# A nanobody against a CDGSH-type zinc finger protein

The binder covered a surface made of strands, loops and a short helix on an iron-binding, CDGSH-type zinc finger domain-containing protein from Actinomycetes. The binder was a nanobody (VHH) of 121 residues. Nothing was tested at the bench: all structures and effects on binding came from computation.

Target sequence: MSEQPEAAVVIKVVDNGPYQVKGPVRVVDHDNNAFDLGPGRTQLLCRCGRSARKPFCDGSHTRTGFAATDRATKPDSDDSAT

Starting nanobody: QVQLVESGGGLVQAGGSLRLSCAASGRISRIFNMGWFRQAPGKEREFVAVVLWSDGSTDYAHSVKGRFTISRDNAKNTVYLQMNSLKPEDTAVYYCAVEAFDYDDNFRAYWGQGTQVTVSS

Co-folded model of the target and the binder:
């Protein structure tokens, strides 16, 4: 059984919180200028839209009561015919 | 495992003061923020105050601004809430919360068990 290589970058959609990006990544603005990511292997990107430090999370999701529990598993697609 | 230990709650007369403490311990690589929430009976849990660990910046719910002060001790992974000019509507269970990275670099939220604050008129 062949094994696919593990993805170099993983983005986790944290319940009620940010996108957590693990692995080597560049974050660029509209003009392709890179943000300074600092040390560390993980970045937190704003999902709630309320960060004062966009594109990075500043914890506003907790303060504002942001609620999102998105899952990659879908409802049964058989229901789409009804 | 991560433990949050709250202390400092109790019964106090209106106009009085209390100081809450919360210490985070266990398998935490680094703290992102720490803060306080509260829940009165029959109500939703609400935000009270937070401090961002990177630069010490703070934010408060409007209902407590000017009366409550959040502070931190980085060396002890501890947050404090100084509550002055307490009112009966401040009566609630106060929860410490931390968002932090574990040793696997996973970002997680942790909650304390809560400490009761009762403000009598």
């Amino acid at each position: 059984m062949s094994e696919q290589p593990e993805a170099a970058v993983v983005i986790k959609v944290v319940d009620n919180g940010p996108y957590q990006v693990k692995g080597p990544v560049r974050v660029v603005d509209h003009d392709n200028n890179a943000f300074d990511l600092g040390p560390g292997r993980t970045q937190l990107l704003c999902r709630c839209g309320r960060s004062a430090r966009k594109p990075f999370c500043d914890g506003s999701h907790t303060r504002t009561g942001f609620a999102a529990t998105d899952r990659a598993t879908k409802p049964d697609s058989d229901d789409s015919a009804t | 495992q991560v433990q949050l230990v709250e202390s400092g709650g109790g019964l106090v007369q209106a106009g009085g003061s209390l100081r809450l403490s919360c210490a985070a311990s266990g398998r935490i690589s680094r703290i992102f923020n720490m803060g306080w929430f509260r829940q009165a009976p029959g109500k939703e849990r609400e935000f009270v105050a937070v401090v961002l660990w990177s630069d010490g910046s703070t934010d408060y719910a409007h209902s407590v601004k000017g009366r409550f002060t959040i502070s931190r001790d980085n060396a002890k992974n501890t947050v404090y809430l100084q509550m002055n000019s307490l009112k009966p509507e401040d009566t609630a269970v106060y929860y410490c919360a931390v968002e932090a990275f574990d040793y696997d670099d996973n970002f997680r939220a942790y909650w304390g068990q809560g400490t009761q604050v009762t403000v009598s008129s």

Numbering ran sequentially along each chain, without an antibody scheme. In the starting model, the nanobody's CDR3 lay along the target's strands, and its CDR1 met a patch formed by target L44, C57 and D58. CDR2, the framework and the base of CDR3 faced the helix, H61 to R63. In each round a script mutated the best design so far, called the parent. All mutations were in the nanobody.

## The target's helix

Round 1 made E99F, at the base of CDR3, and its predicted annotation was strongly affinity-reducing. The glutamate had rested against target H61 and hydrogen-bonded to both H61 and T62. The mutant could not be placed reliably on the target, so its contacts were unknown. Phenylalanine is bulkier and cannot make those bonds, which probably suited this polar spot poorly.

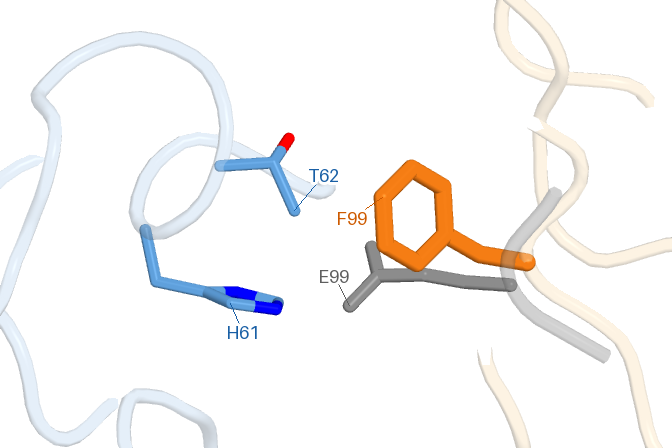
E99F beside target H61 and T62, with the old side chain gray, the new one orange and target residues blue. The close-ups each come from a single predicted structure, whose polar contacts are dashed; only those that persist from model to model count as bonds in the text.

In round 2, N33Q in CDR1 with D59F in CDR2 was predicted to enhance affinity over the parent. N33 had only grazed target G59, whereas the longer glutamine lay against it and hydrogen-bonded to its backbone and to T62. Binder F59 gave up the aspartate's salt bridge to target R63 but stayed against that arginine, a common partner for aromatic rings. Binder F32 also reached G59, while E99 lost its bond to T62 and F101 left T42. Either mutation could have supplied the gain, and both were carried forward.

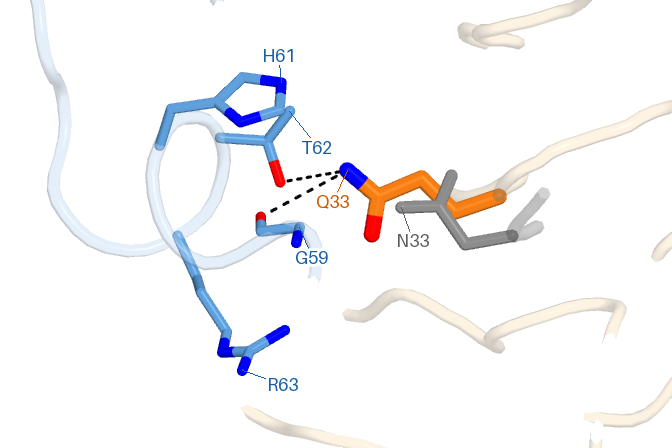
N33Q with target G59, H61, T62 and R63.

## The strands and the neighbouring loop

The CDR3 pair D104P and F107L, in round 3, was expected to leave binding as it was. Proline kept the backbone hydrogen bond from position 104 to target K22. L107 retained the phenylalanine's contacts with target P18 and L44 and its backbone bond to Q20, but fell short of V14. Binder N106 gained a bond to Q20 as D105 lost its backbone bonds to Q20 and K22. The changes may have balanced out, and the parent stayed.

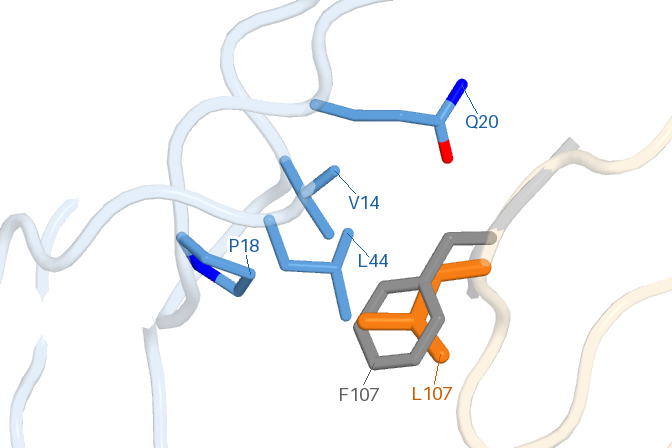
F107L with target V14, P18, Q20 and L44.

Round 4 tried D104E alone, which was annotated as affinity-neutral in the prediction and was not kept. Both residues bonded to target K22 through the backbone, which would explain why side-chain length mattered little. Elsewhere, binder F101 regained target T42 and F37 lost T62.

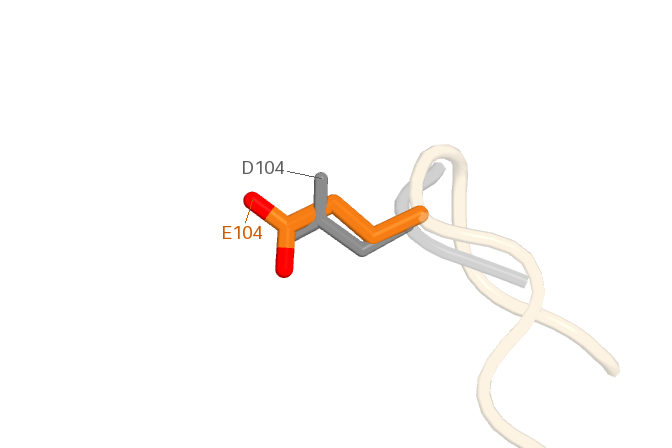
D104E, with no target residue near enough to be drawn.

Round 5 combined F32N in CDR1 with D105S in CDR3, and was predicted to reduce affinity relative to the parent. The F32 ring had covered target L44, C57, D58 and G59, but asparagine only brushed L44. Serine kept the backbone bond to target Q20 while losing the aspartate's contacts with K22 and T42. With two sites thinned at once, the cost could not be assigned to either.

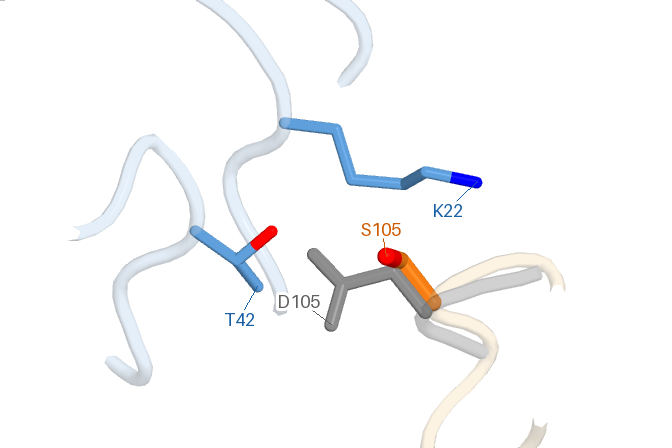
D105S with target K22 and T42.

F32V with the CDR2 mutation L52Y, in round 6, was expected to weaken binding. Valine made no lasting contact with the patch that F32 had covered. Y52 settled against target D58, which leucine had hardly reached, and binder F101 met T42, but D105 lost its backbone bond to Q20. Valine is hydrophobic, so the result suggested that position 32 also needed the reach or flat face of a ring.

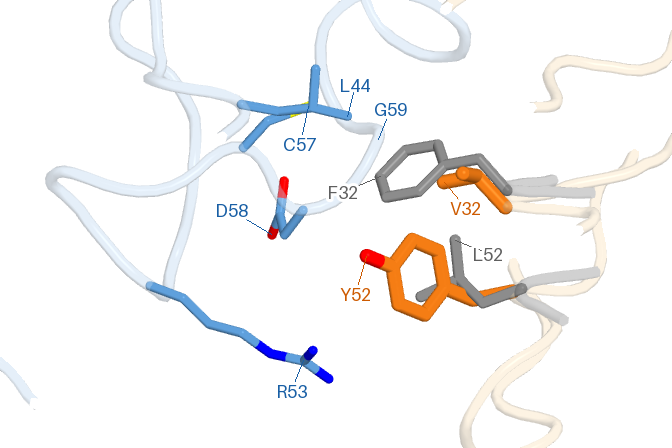
F32V and L52Y with target L44, R53, C57, D58 and G59.

For round 7, F32Y with F59Y, the computed annotation was affinity-neutral. Y32 stayed on target L44 and C57, trading the ring's contacts with D58 and G59 for hydrogen bonds to the backbone of C57 and G59. Binder Y59 lay against target R63 as phenylalanine had. Both sites appeared to have room for a hydroxyl, but the parent was retained.

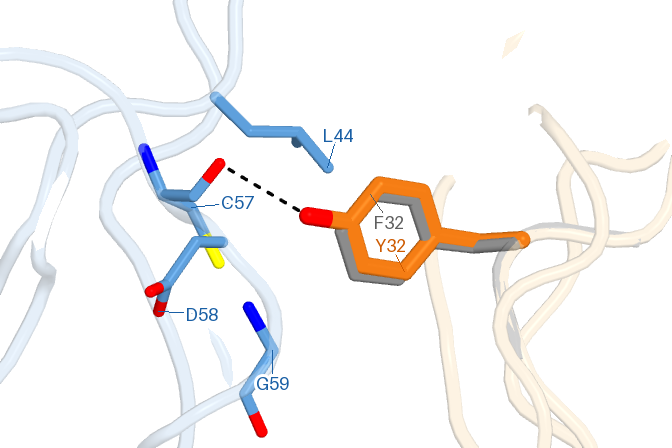
F32Y with target L44, C57, D58 and G59.

Round 8 paired F32E with F107N and was predicted to reduce affinity sharply against the parent. No trustworthy model of the complex emerged. The two phenylalanines had shared target L44, with F32 extending toward C57 and F107 toward V14 and P18. Polar replacements probably left this largely hydrophobic surface uncovered, and the glutamate may also have been repelled by target D58.

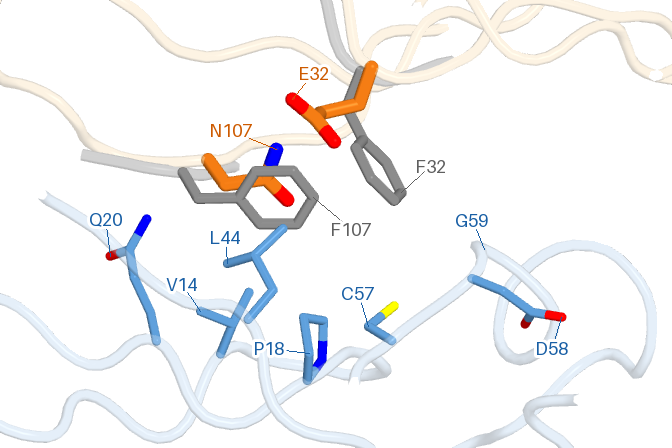
F107N and F32E with target V14, P18, Q20, L44, C57, D58 and G59.

F101Y in CDR3, the only mutation of round 9, was expected to improve binding. Phenylalanine had touched just target L44, while tyrosine spanned L44 and T42, and binder F107 gained contact with Q20. A ring with a polar tip plausibly suited this border between leucine and threonine. That was a partial explanation at most, since T42 contact had returned in earlier rounds without benefit. F101Y joined the parent.

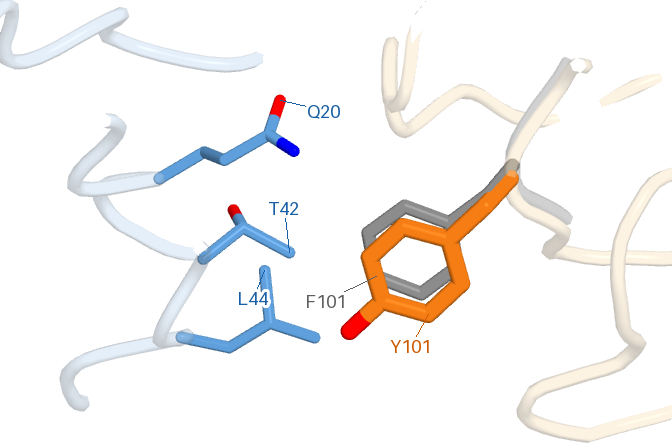
F101Y with target Q20, T42 and L44.

## The flanks of the site

Round 10 made R30L in CDR1 and F59L, with a predicted annotation of strongly affinity-reducing. R30 had only skimmed target T42, and leucine there made no stable contact. Binder L59 still touched target R63, though without an aromatic face. In CDR3, D104 lost its backbone bond to K22 and F107 lost its packing against Q20. These modest changes did not explain so large a drop.

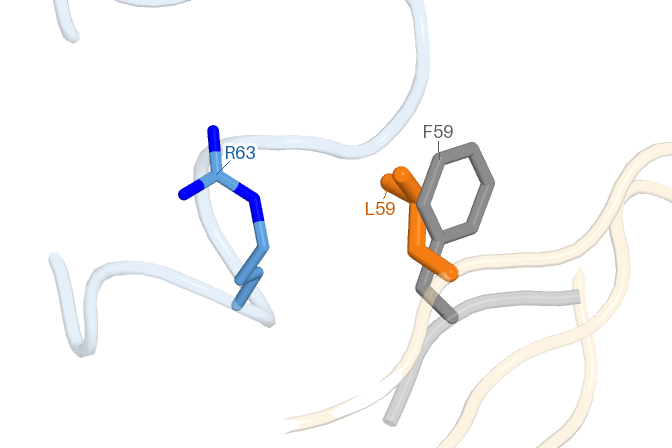
F59L beside target R63.

In round 11, D105L with N106D was predicted to enhance affinity compared with the parent. L105 kept the backbone bond to target Q20 and added contact with R41. N106 had hydrogen-bonded to target K22, whereas aspartate lay against K12 and formed salt bridges with both lysines. Binder F107 gained a backbone bond to K12, and D104 lost its bond to K22. A negative charge between the lysines was a plausible source of the gain, though it was not tested alone. Both mutations were carried forward.

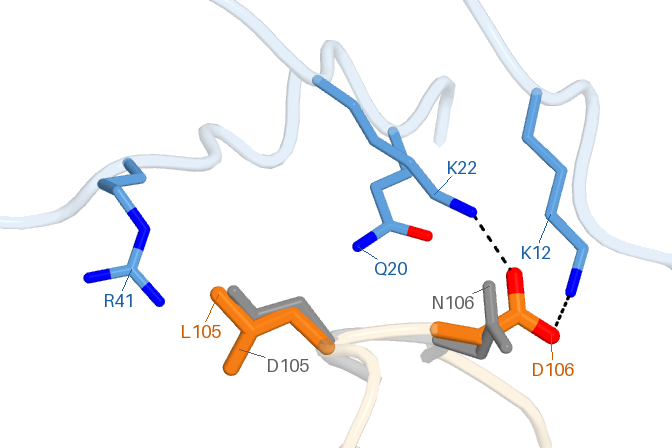
N106D and D105L with target K12, Q20, K22 and R41.

F32T with F107L, in round 12, was expected to weaken binding. Threonine lost steady contact with the target patch around L44 and C57. L107 held P18, L44 and the backbone bond to Q20, but gave up V14, the packing against Q20 and the bond to K12. At the helix, binder Q33 gained contact with T62 and E99 lost its packing against H61. F107L had been tolerated in round 3, which pointed toward F32T, although this parent had more to lose at position 107.

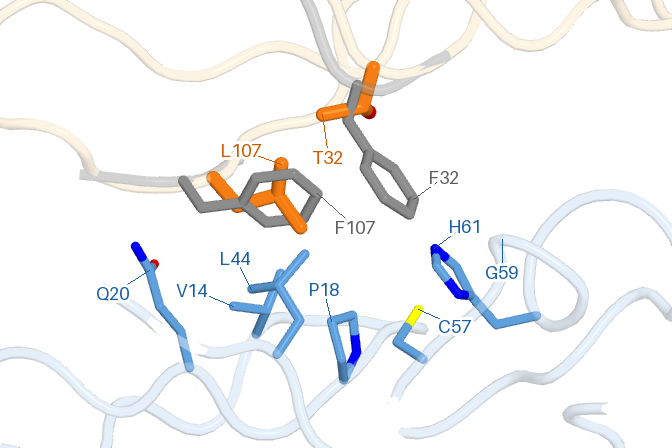
F107L and F32T with target V14, P18, Q20, L44, C57, G59 and H61.

The computed annotation for round 13, Q33N with F59Y, was strongly affinity-reducing. The shorter asparagine lost the hydrogen bonds to target G59 and T62, while binder Y59 remained on R63. Binder E99 and D104 recovered their bonds to T62 and K22, but D106 and F107 let go of target K12, and binder R108 came near that like charge. Since F59Y had been tolerated in round 7, the loss of glutamine's reach was the likelier cause.

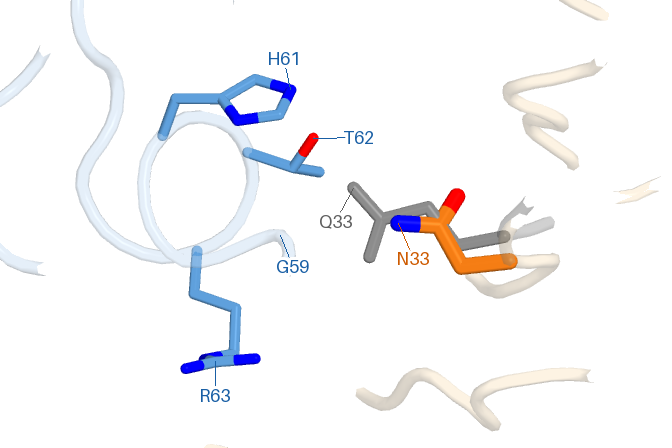
Q33N with target G59, H61, T62 and R63.

## CDR3 and the surrounding rings

Round 14 tried F32Y with L105D, which was predicted to preserve the parent's affinity and was not adopted. Y32 again stayed on target L44 and C57 and bonded to the backbone of C57 and G59. D105 kept the backbone bond to Q20 and replaced leucine's packing against target R41 with a salt bridge. Arginine offers both a carbon chain and a charge, so either partner seemed workable. This also hinted that N106D had mattered more than D105L in round 11.

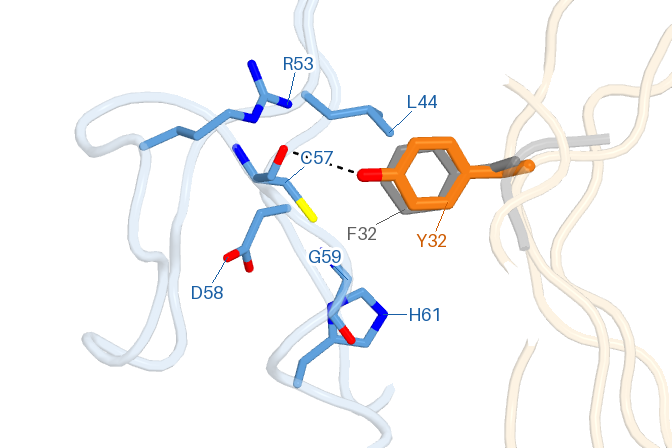
F32Y with target L44, R53, C57, D58, G59 and H61.

L105I with F107W, in round 15, was expected to weaken binding greatly. Isoleucine lost both the backbone bond to target Q20 and the contact with R41, merely grazing K22 and T42. Tryptophan kept the phenylalanine's packing partners and added target H61, but lost the backbone bond to K12, and binder D106 no longer lay against that lysine. Isoleucine's branching near the backbone or the larger ring may have pushed CDR3 out of position.

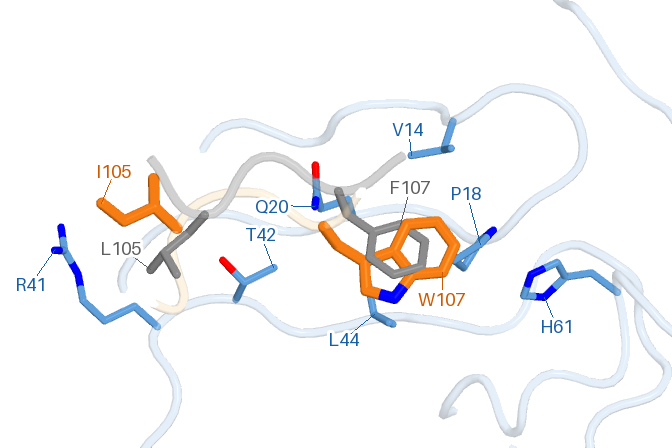
F107W and L105I with target V14, P18, Q20, R41, T42, L44 and H61.

Round 16, F59R with D106T, had a predicted annotation of strongly affinity-reducing. Binder R59 still touched target R63 but set one positive charge beside another. T106 exchanged the salt bridges to target K12 and K22 for a hydrogen bond to K22. Binder F107 lost its bond to K12 and R108 approached that lysine, although D104 regained K22. Charge pairing looked poorer on both flanks, and either could have driven the drop.

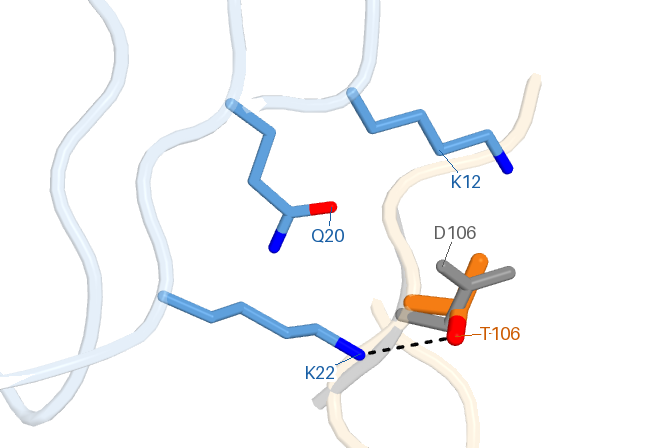
D106T with target K12, Q20 and K22.

In round 17, F32H with L105P was predicted to preserve affinity relative to the parent. Histidine's smaller ring held target L44 and C57, though not D58 or G59. Proline kept the backbone bond to Q20 and rested against T42 instead of R41. A ring at position 32 and the backbone bond from 105 were apparently enough, and the parent stood.

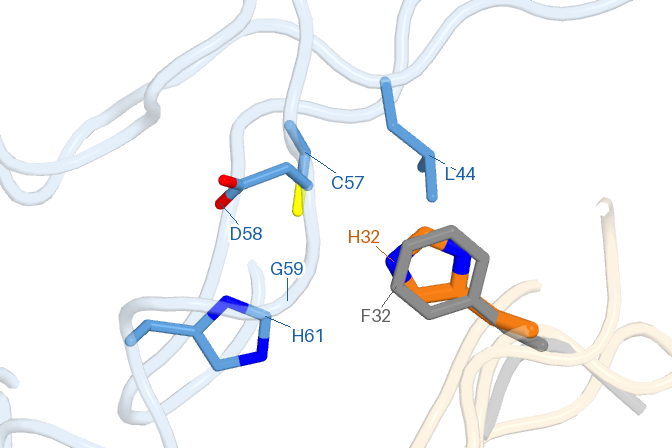
F32H with target L44, C57, D58, G59 and H61.

## The whole interface

The best design was the one from round 11, carrying N33Q, D59F, F101Y, D105L and N106D. Its interface was modelled with confidence, and it was predicted to bind far better than the starting nanobody.

Final nanobody: QVQLVESGGGLVQAGGSLRLSCAASGRISRIFQMGWFRQAPGKEREFVAVVLWSDGSTFYAHSVKGRFTISRDNAKNTVYLQMNSLKPEDTAVYYCAVEAYDYDLDFRAYWGQGTQVTVSS

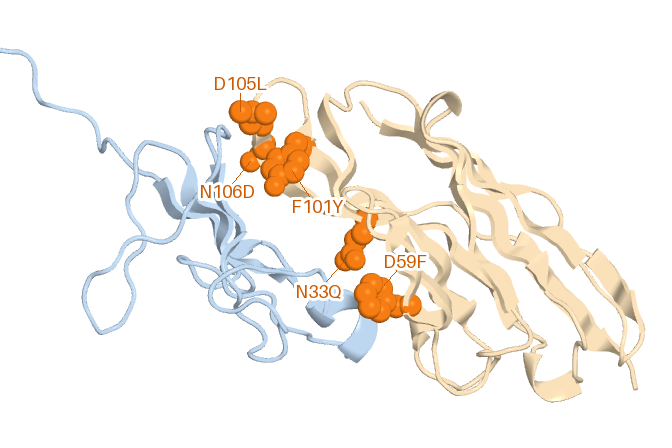
The final complex, with the target pale blue, the binder pale orange and side chains that differ from the start as orange spheres.

## What this target wanted

The predictions favored rings around target L44, though most of the evidence came from paired mutations. Binder position 32 accepted phenylalanine, tyrosine or histidine, while every design without a ring there fared worse. Tyrosine was preferred to phenylalanine at 101. Phenylalanine at 107 covered V14, P18 and L44, with leucine tolerated in one pairing, and asparagine and tryptophan appearing only in much poorer designs.

At the helix, the models favored glutamate at binder 99 for target H61, glutamine at 33 to reach G59 and T62, and phenylalanine or possibly tyrosine at 59 against R63. Binder F37, F47 and V50 also touched the helix but were never varied. Along the strands, the models favored aspartate at 106 between target K12 and K22. Position 104 was permissive, and 105 accepted leucine, aspartate or proline, each keeping the backbone bond to Q20.

The predictions argued against phenylalanine at binder 99, a shorter side chain at 33, leucine or a positive charge facing target R63, and CDR3 changes that loosened the hold on K12 and Q20.